Scientist: Which surface of Xenoxin-2, from Xenopus laevis, does this antibody Fv cover?

Colleague: Mainly a helix, the loop after it and the start of a strand, where hydrophobic side chains lie among lysines. All structures and effects here come from prediction, and real binding may differ.

Scientist: The target is LKCVNLQANGIKMTQECAKEDNKCLTLRSLKKTLKFCASDRICKTMKIMSLPGEKITCCEGNMCNA

The starting design is VH: EVKLEESGGGLVQPGGSLKLSCAASGFTSDDYTPSWVRQTPDKRLELVAATNSITSSIYYPDSVKGRFTISRDRAKNTLYLQMSSLKSEDTAMYYCTRLVYENDEYSLYWGQGTLVTVSA VL: DIVMTQSQKFMSTSVGDRVTVTCKASQNVDDYLAWYQQKPGQSPKGLIYSADTRLSGVPDRFIGSGSGTDFTLTISNVQSGDLAEYFCQQYFSDQSTFGAGTKLELK

Numbering is sequential along each chain, with H: for heavy, L: for light and no prefix for the target. What does H:S57R/L:Y91N/L:S96I do?

Colleague: H:S57 hydrogen-bonds to K32, L:Y91 shares a backbone hydrogen bond with G53, and L:S96 rests against P52. The variant ranks far lower. Its placement is too uncertain to read contacts or blame any one substitution.

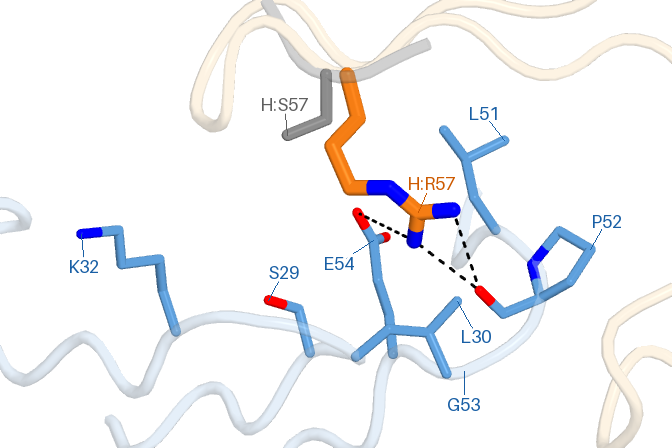
H:S57R near K32 and E54, with the old side chain gray, the new one orange and target residues blue. Here and below, any dashes link polar atoms that lie close in one sampled model; the text goes by what most predictions agree on, which may be fewer bonds.

Scientist: And H:D31A/L:Y91W/L:D94E?

Colleague: H:D31 has no steady contact, L:Y91 bonds to G53, and L:D94 touches L30. Predicted affinity is higher, making this the best design so far. L:W91 keeps the G53 bond, hydrogen-bonds to S50 and covers P52, while L:E94 stays against L30 and H:A31 stays clear. The larger ring plausibly fits the loop better, though its contribution is not isolated.

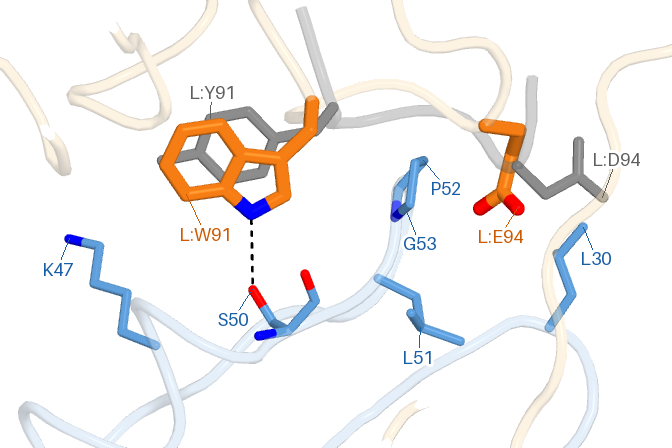
L:Y91W and L:D94E with L30, S50, P52 and G53.

Scientist: Building on that, what about H:N103D?

Colleague: H:N103, in CDR-H3, has no consistent target contact. The substitution is predicted to be neutral and is not kept. The aspartate finds no partner either.

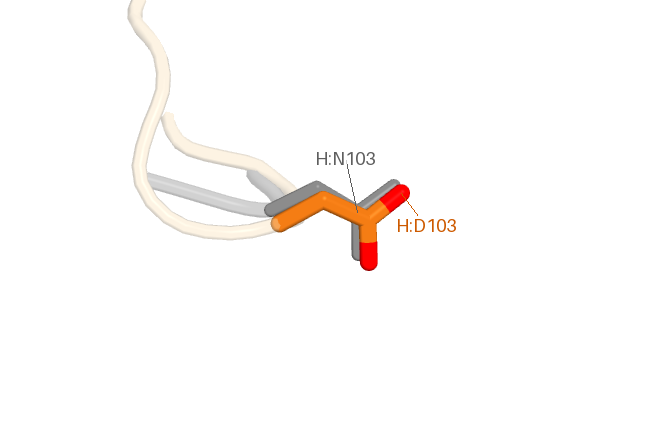
H:N103D, with no target residue close enough to show.

Scientist: What happens with H:Y59L in CDR-H2?

Colleague: The tyrosine lies against L51 and P52. Predicted affinity is about unchanged, so it stays. Leucine touches L30 and P52 instead, suggesting that this hydrophobic patch does not require a ring.

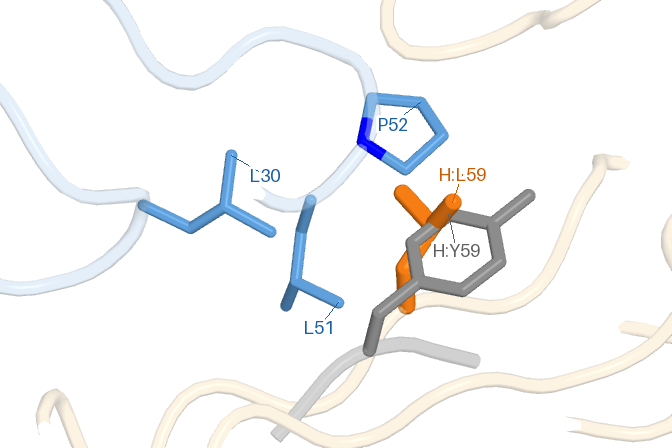
H:Y59L beside L30, L51 and P52.

Scientist: How does H:T33I fare?

Colleague: H:T33, in CDR-H1, contacts M49. The variant ranks about level and is set aside. Isoleucine also reaches L51, but H:I54 loses M46 and M49, so gains and losses may cancel.

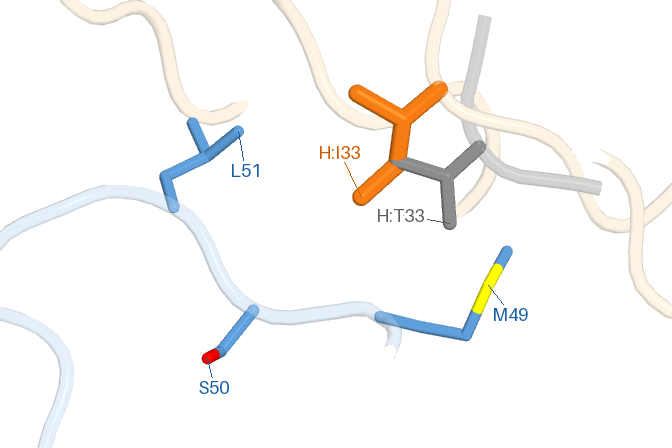
H:T33I beside M49 and L51.

Scientist: And H:T33S/H:Y59I/L:T53E?

Colleague: H:T33 meets M49, H:Y59 covers L51 and P52, and L:T53 grazes K44. Together they are computed to be unfavorable. Serine largely lets go of M49, isoleucine keeps both partners, and glutamate forms a salt bridge with K44. That bridge may not repay the thinner M49 contact and the CDR-H2 contacts lost with K32, L34 and E54.

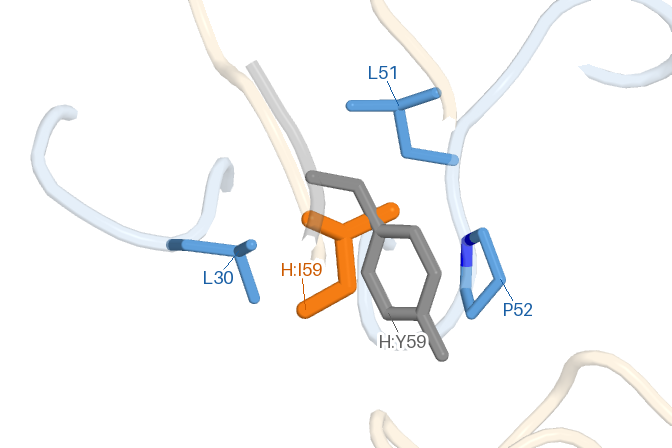
H:Y59I with L30, L51 and P52.

Scientist: What about L:Y32E in CDR-L1?

Colleague: L:Y32 lies against K47 and K55 and hydrogen-bonds to the I56 backbone. Predicted affinity decreases. Glutamate makes a salt bridge with K55 but gives up the other contacts. These lysines seem better served by a ring along their hydrocarbon stems than by an opposite charge.

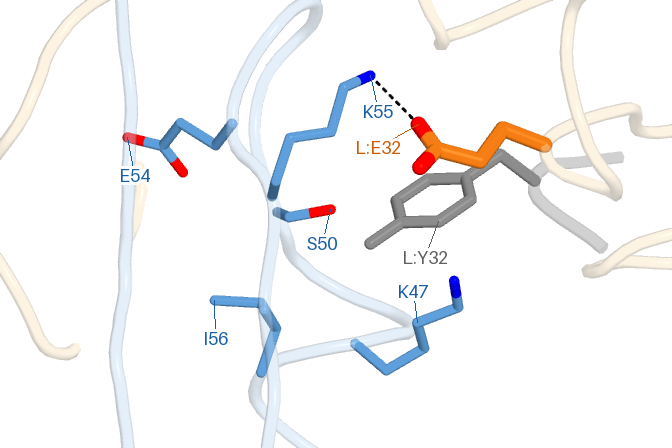
L:Y32E among K47, K55 and I56.

Scientist: What does H:N52Y do?

Colleague: H:N52, in CDR-H2, touches L51 and hydrogen-bonds to E54. The substitution is predicted to be strongly deleterious. Tyrosine contacts M46, M49 and L51, but the E54 bond goes, as do the H:I54 contact with M49 and the H:T55 bond to K32. The ring may be too bulky for this spot.

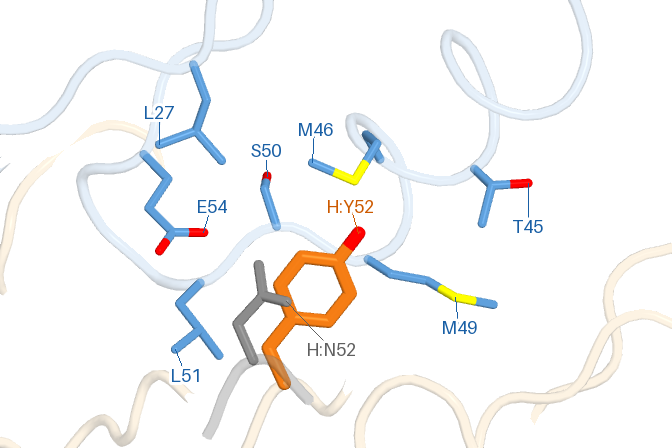
H:N52Y among M46, M49, L51 and E54.

Scientist: And H:T33E/H:S57N/H:Y106W?

Colleague: H:T33 contacts M49, and H:S57 now bonds to E54. H:Y106 lies along K44, T45 and I48, hydrogen-bonding to T45. Predicted affinity hardly moves, and the set is dropped. The first two positions keep their partners, while tryptophan covers T45, I48 and M49 without those hydrogen bonds. Hydrophobic contact may be compensating.

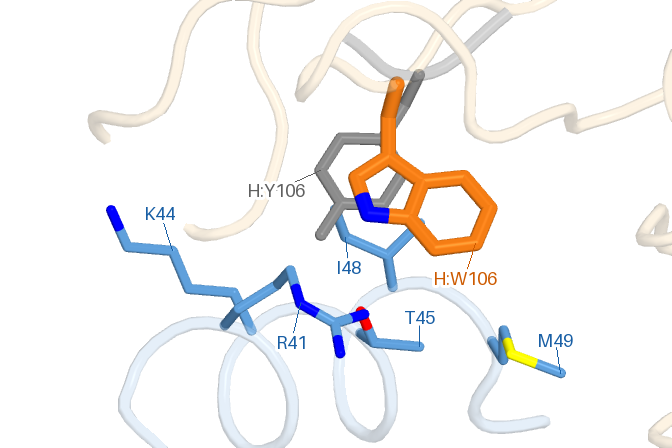
H:Y106W beside T45, I48 and M49.

Scientist: How about H:N52F/H:S57A/L:Y32V?

Colleague: H:N52 touches L51, both it and H:S57 bond to E54, and L:Y32 spans K47, K55 and I56. This design ranks lower. Phenylalanine meets M46, M49, S50 and L51, but both E54 bonds vanish and valine makes no steady contact. That fits the earlier results at H:N52 and L:Y32 without separating their effects.

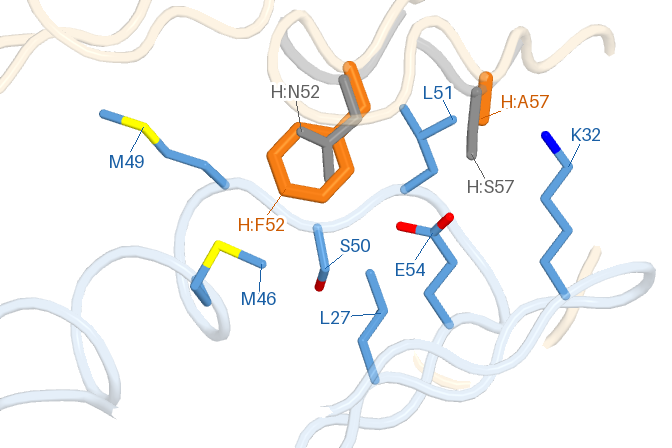
H:N52F and H:S57A near M49, L51 and E54.

Scientist: What about H:I58Q?

Colleague: H:I58 only brushes L51. The change is computed to be neutral, so isoleucine remains. Glutamine is just as peripheral, which probably explains the tolerance.

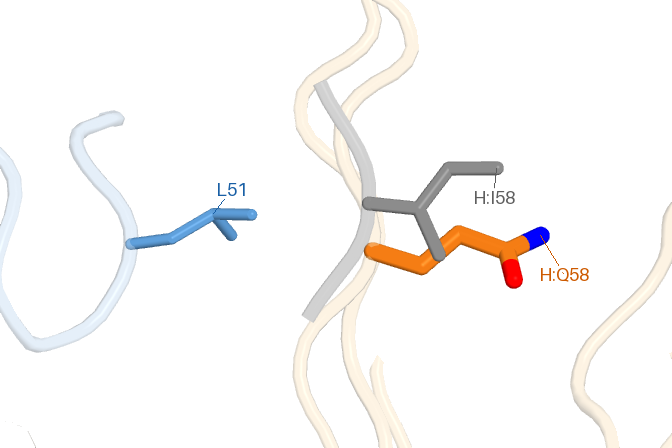
H:I58Q near L51.

Scientist: And L:Y32P/L:W91Y/L:S93T?

Colleague: L:Y32 holds K47, K55 and I56, L:W91 engages S50, P52 and G53, and L:S93 bonds to G53 through its backbone. Predicted affinity is much lower. The G53 bonds and P52 contact survive, but proline loses hold of the target, tyrosine misses S50, and the L:D31 salt bridge to K47 breaks. Losses on both light-chain loops probably add up.

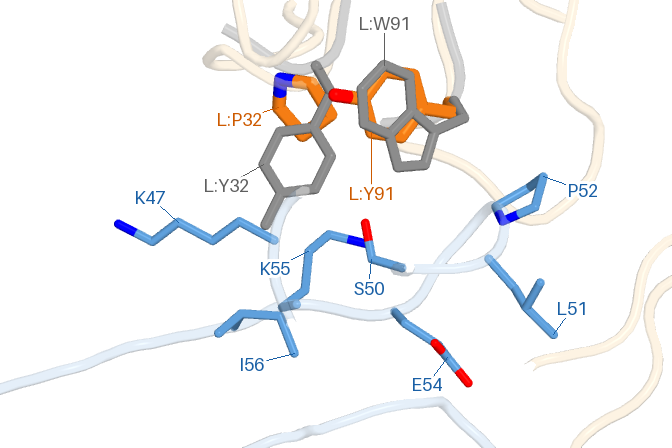
L:W91Y and L:Y32P near K47, S50, P52 and K55.

Scientist: What comes of H:S57R/L:Y32S/L:F92Y?

Colleague: H:S57 bonds to E54, L:Y32 makes the contacts just described, and L:F92 rests on K55 and bonds to it through the backbone. The combination is computed to be very unfavorable. Arginine forms a salt bridge with E54 and L:Y92 keeps K55, but L:S32 has no steady partner. Losing that ring probably contributes, although the arginine may cost something too.

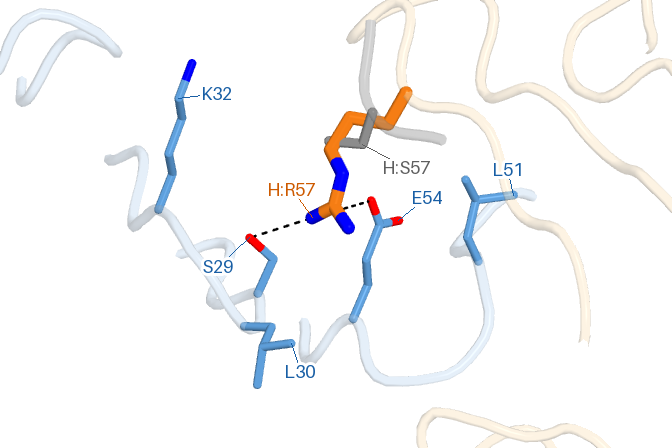
H:S57R near K32, L51 and E54.

Scientist: And L:S50M in CDR-L2?

Colleague: The serine skims K47 and I48. The variant ranks about the same and is not retained. Methionine lies against both, but L:D31 and L:Y32 lose K47, so it may simply trade one contact for another.

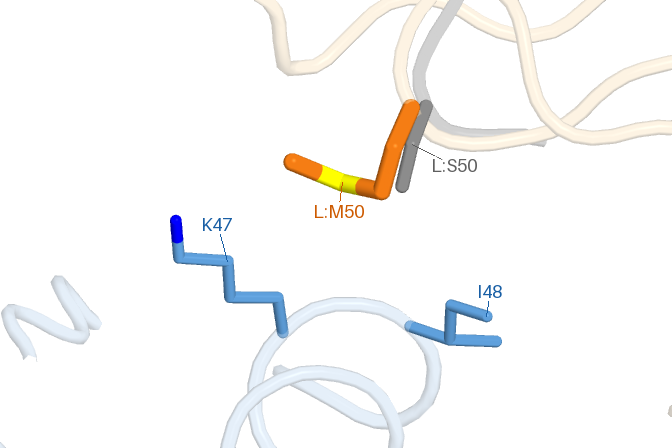
L:S50M beside K47 and I48.

Scientist: What does H:P34A do?

Colleague: H:P34, in CDR-H1, makes no steady target contact. The substitution is predicted to be beneficial, giving a new best design so far. Alanine also stays clear, but H:N52 switches its bond from E54 to the M49 backbone, H:S57 gains K32 and L51, and H:I54 loses M46 and M49. Removing proline's backbone constraint may let the loops settle, though contacts alone do not explain the gain.

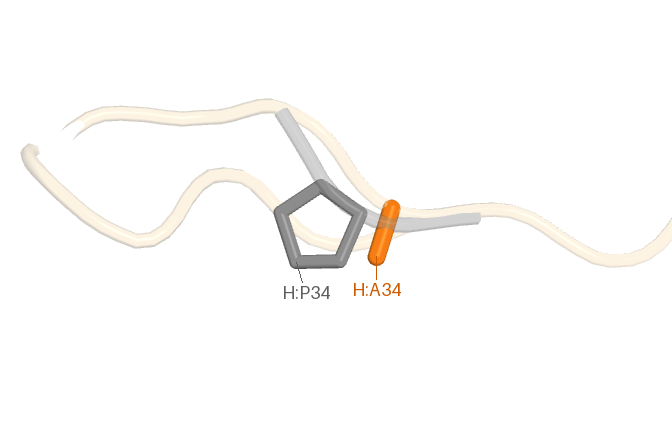
H:P34A, with no target residue near enough to draw.

Scientist: From there, what about H:Y59N/H:Y106R/L:Y32A?

Colleague: H:Y59 covers L51 and P52, H:Y106 bonds to T45 and touches I48, and L:Y32 spans K47, K55 and I56. Predicted affinity decreases sharply. Asparagine keeps both partners, arginine retains only I48, and alanine makes no steady contact. Losing the rings on the helix and the lysines is a likely cause, but the shares are unknown.

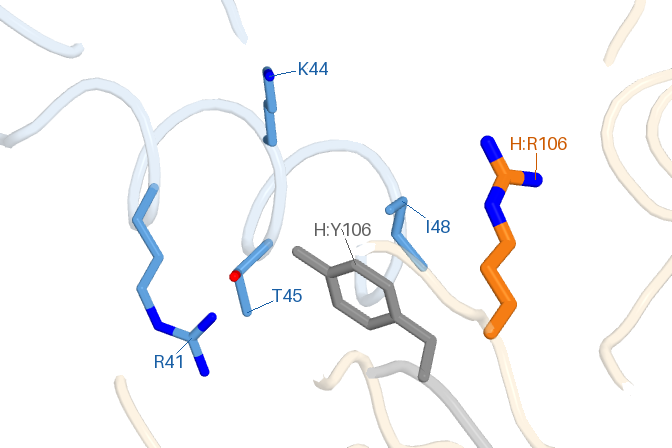
H:Y106R beside R41, K44, T45 and I48.

Scientist: Which design is best overall?

Colleague: The one carrying H:D31A/H:P34A/L:Y91W/L:D94E. It ranks far higher than the start, and its predicted interface is moderately confident. Its sequence is VH: EVKLEESGGGLVQPGGSLKLSCAASGFTSDAYTASWVRQTPDKRLELVAATNSITSSIYYPDSVKGRFTISRDRAKNTLYLQMSSLKSEDTAMYYCTRLVYENDEYSLYWGQGTLVTVSA VL: DIVMTQSQKFMSTSVGDRVTVTCKASQNVDDYLAWYQQKPGQSPKGLIYSADTRLSGVPDRFIGSGSGTDFTLTISNVQSGDLAEYFCQQWFSEQSTFGAGTKLELK

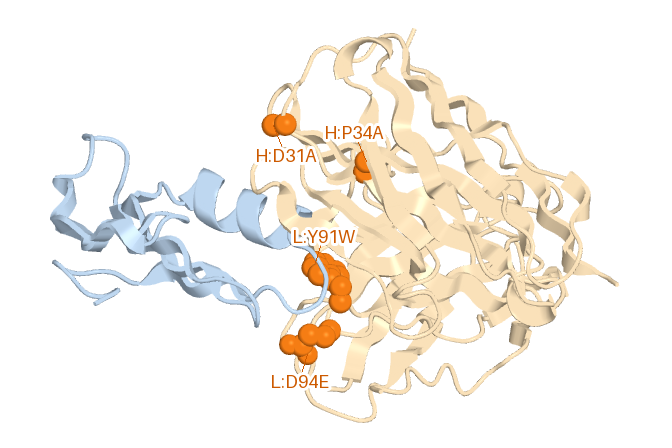
The final complex, with the target pale blue, the binder pale orange and substituted side chains as orange spheres.

Scientist: So what does this target want from a binder?

Colleague: The predictions favor aromatic side chains at key points: tyrosine at L:32 against K47, K55 and I56, tryptophan at L:91 against S50 and P52, and probably a ring at H:106 over T45 and I48. CDR-L3 also holds G53 through backbone hydrogen bonds.

They favor small polar residues at H:52 and H:57, near M49, K32 and E54, and alanine over proline at H:34. H:59 accepts tyrosine or leucine against P52, while H:58 and H:103 tolerate the changes tried.

They disfavor a ring at H:52, replacing L:Y32, and sacrificing close contact for a salt bridge. Arginine at H:57 is suspect, although it never appears alone.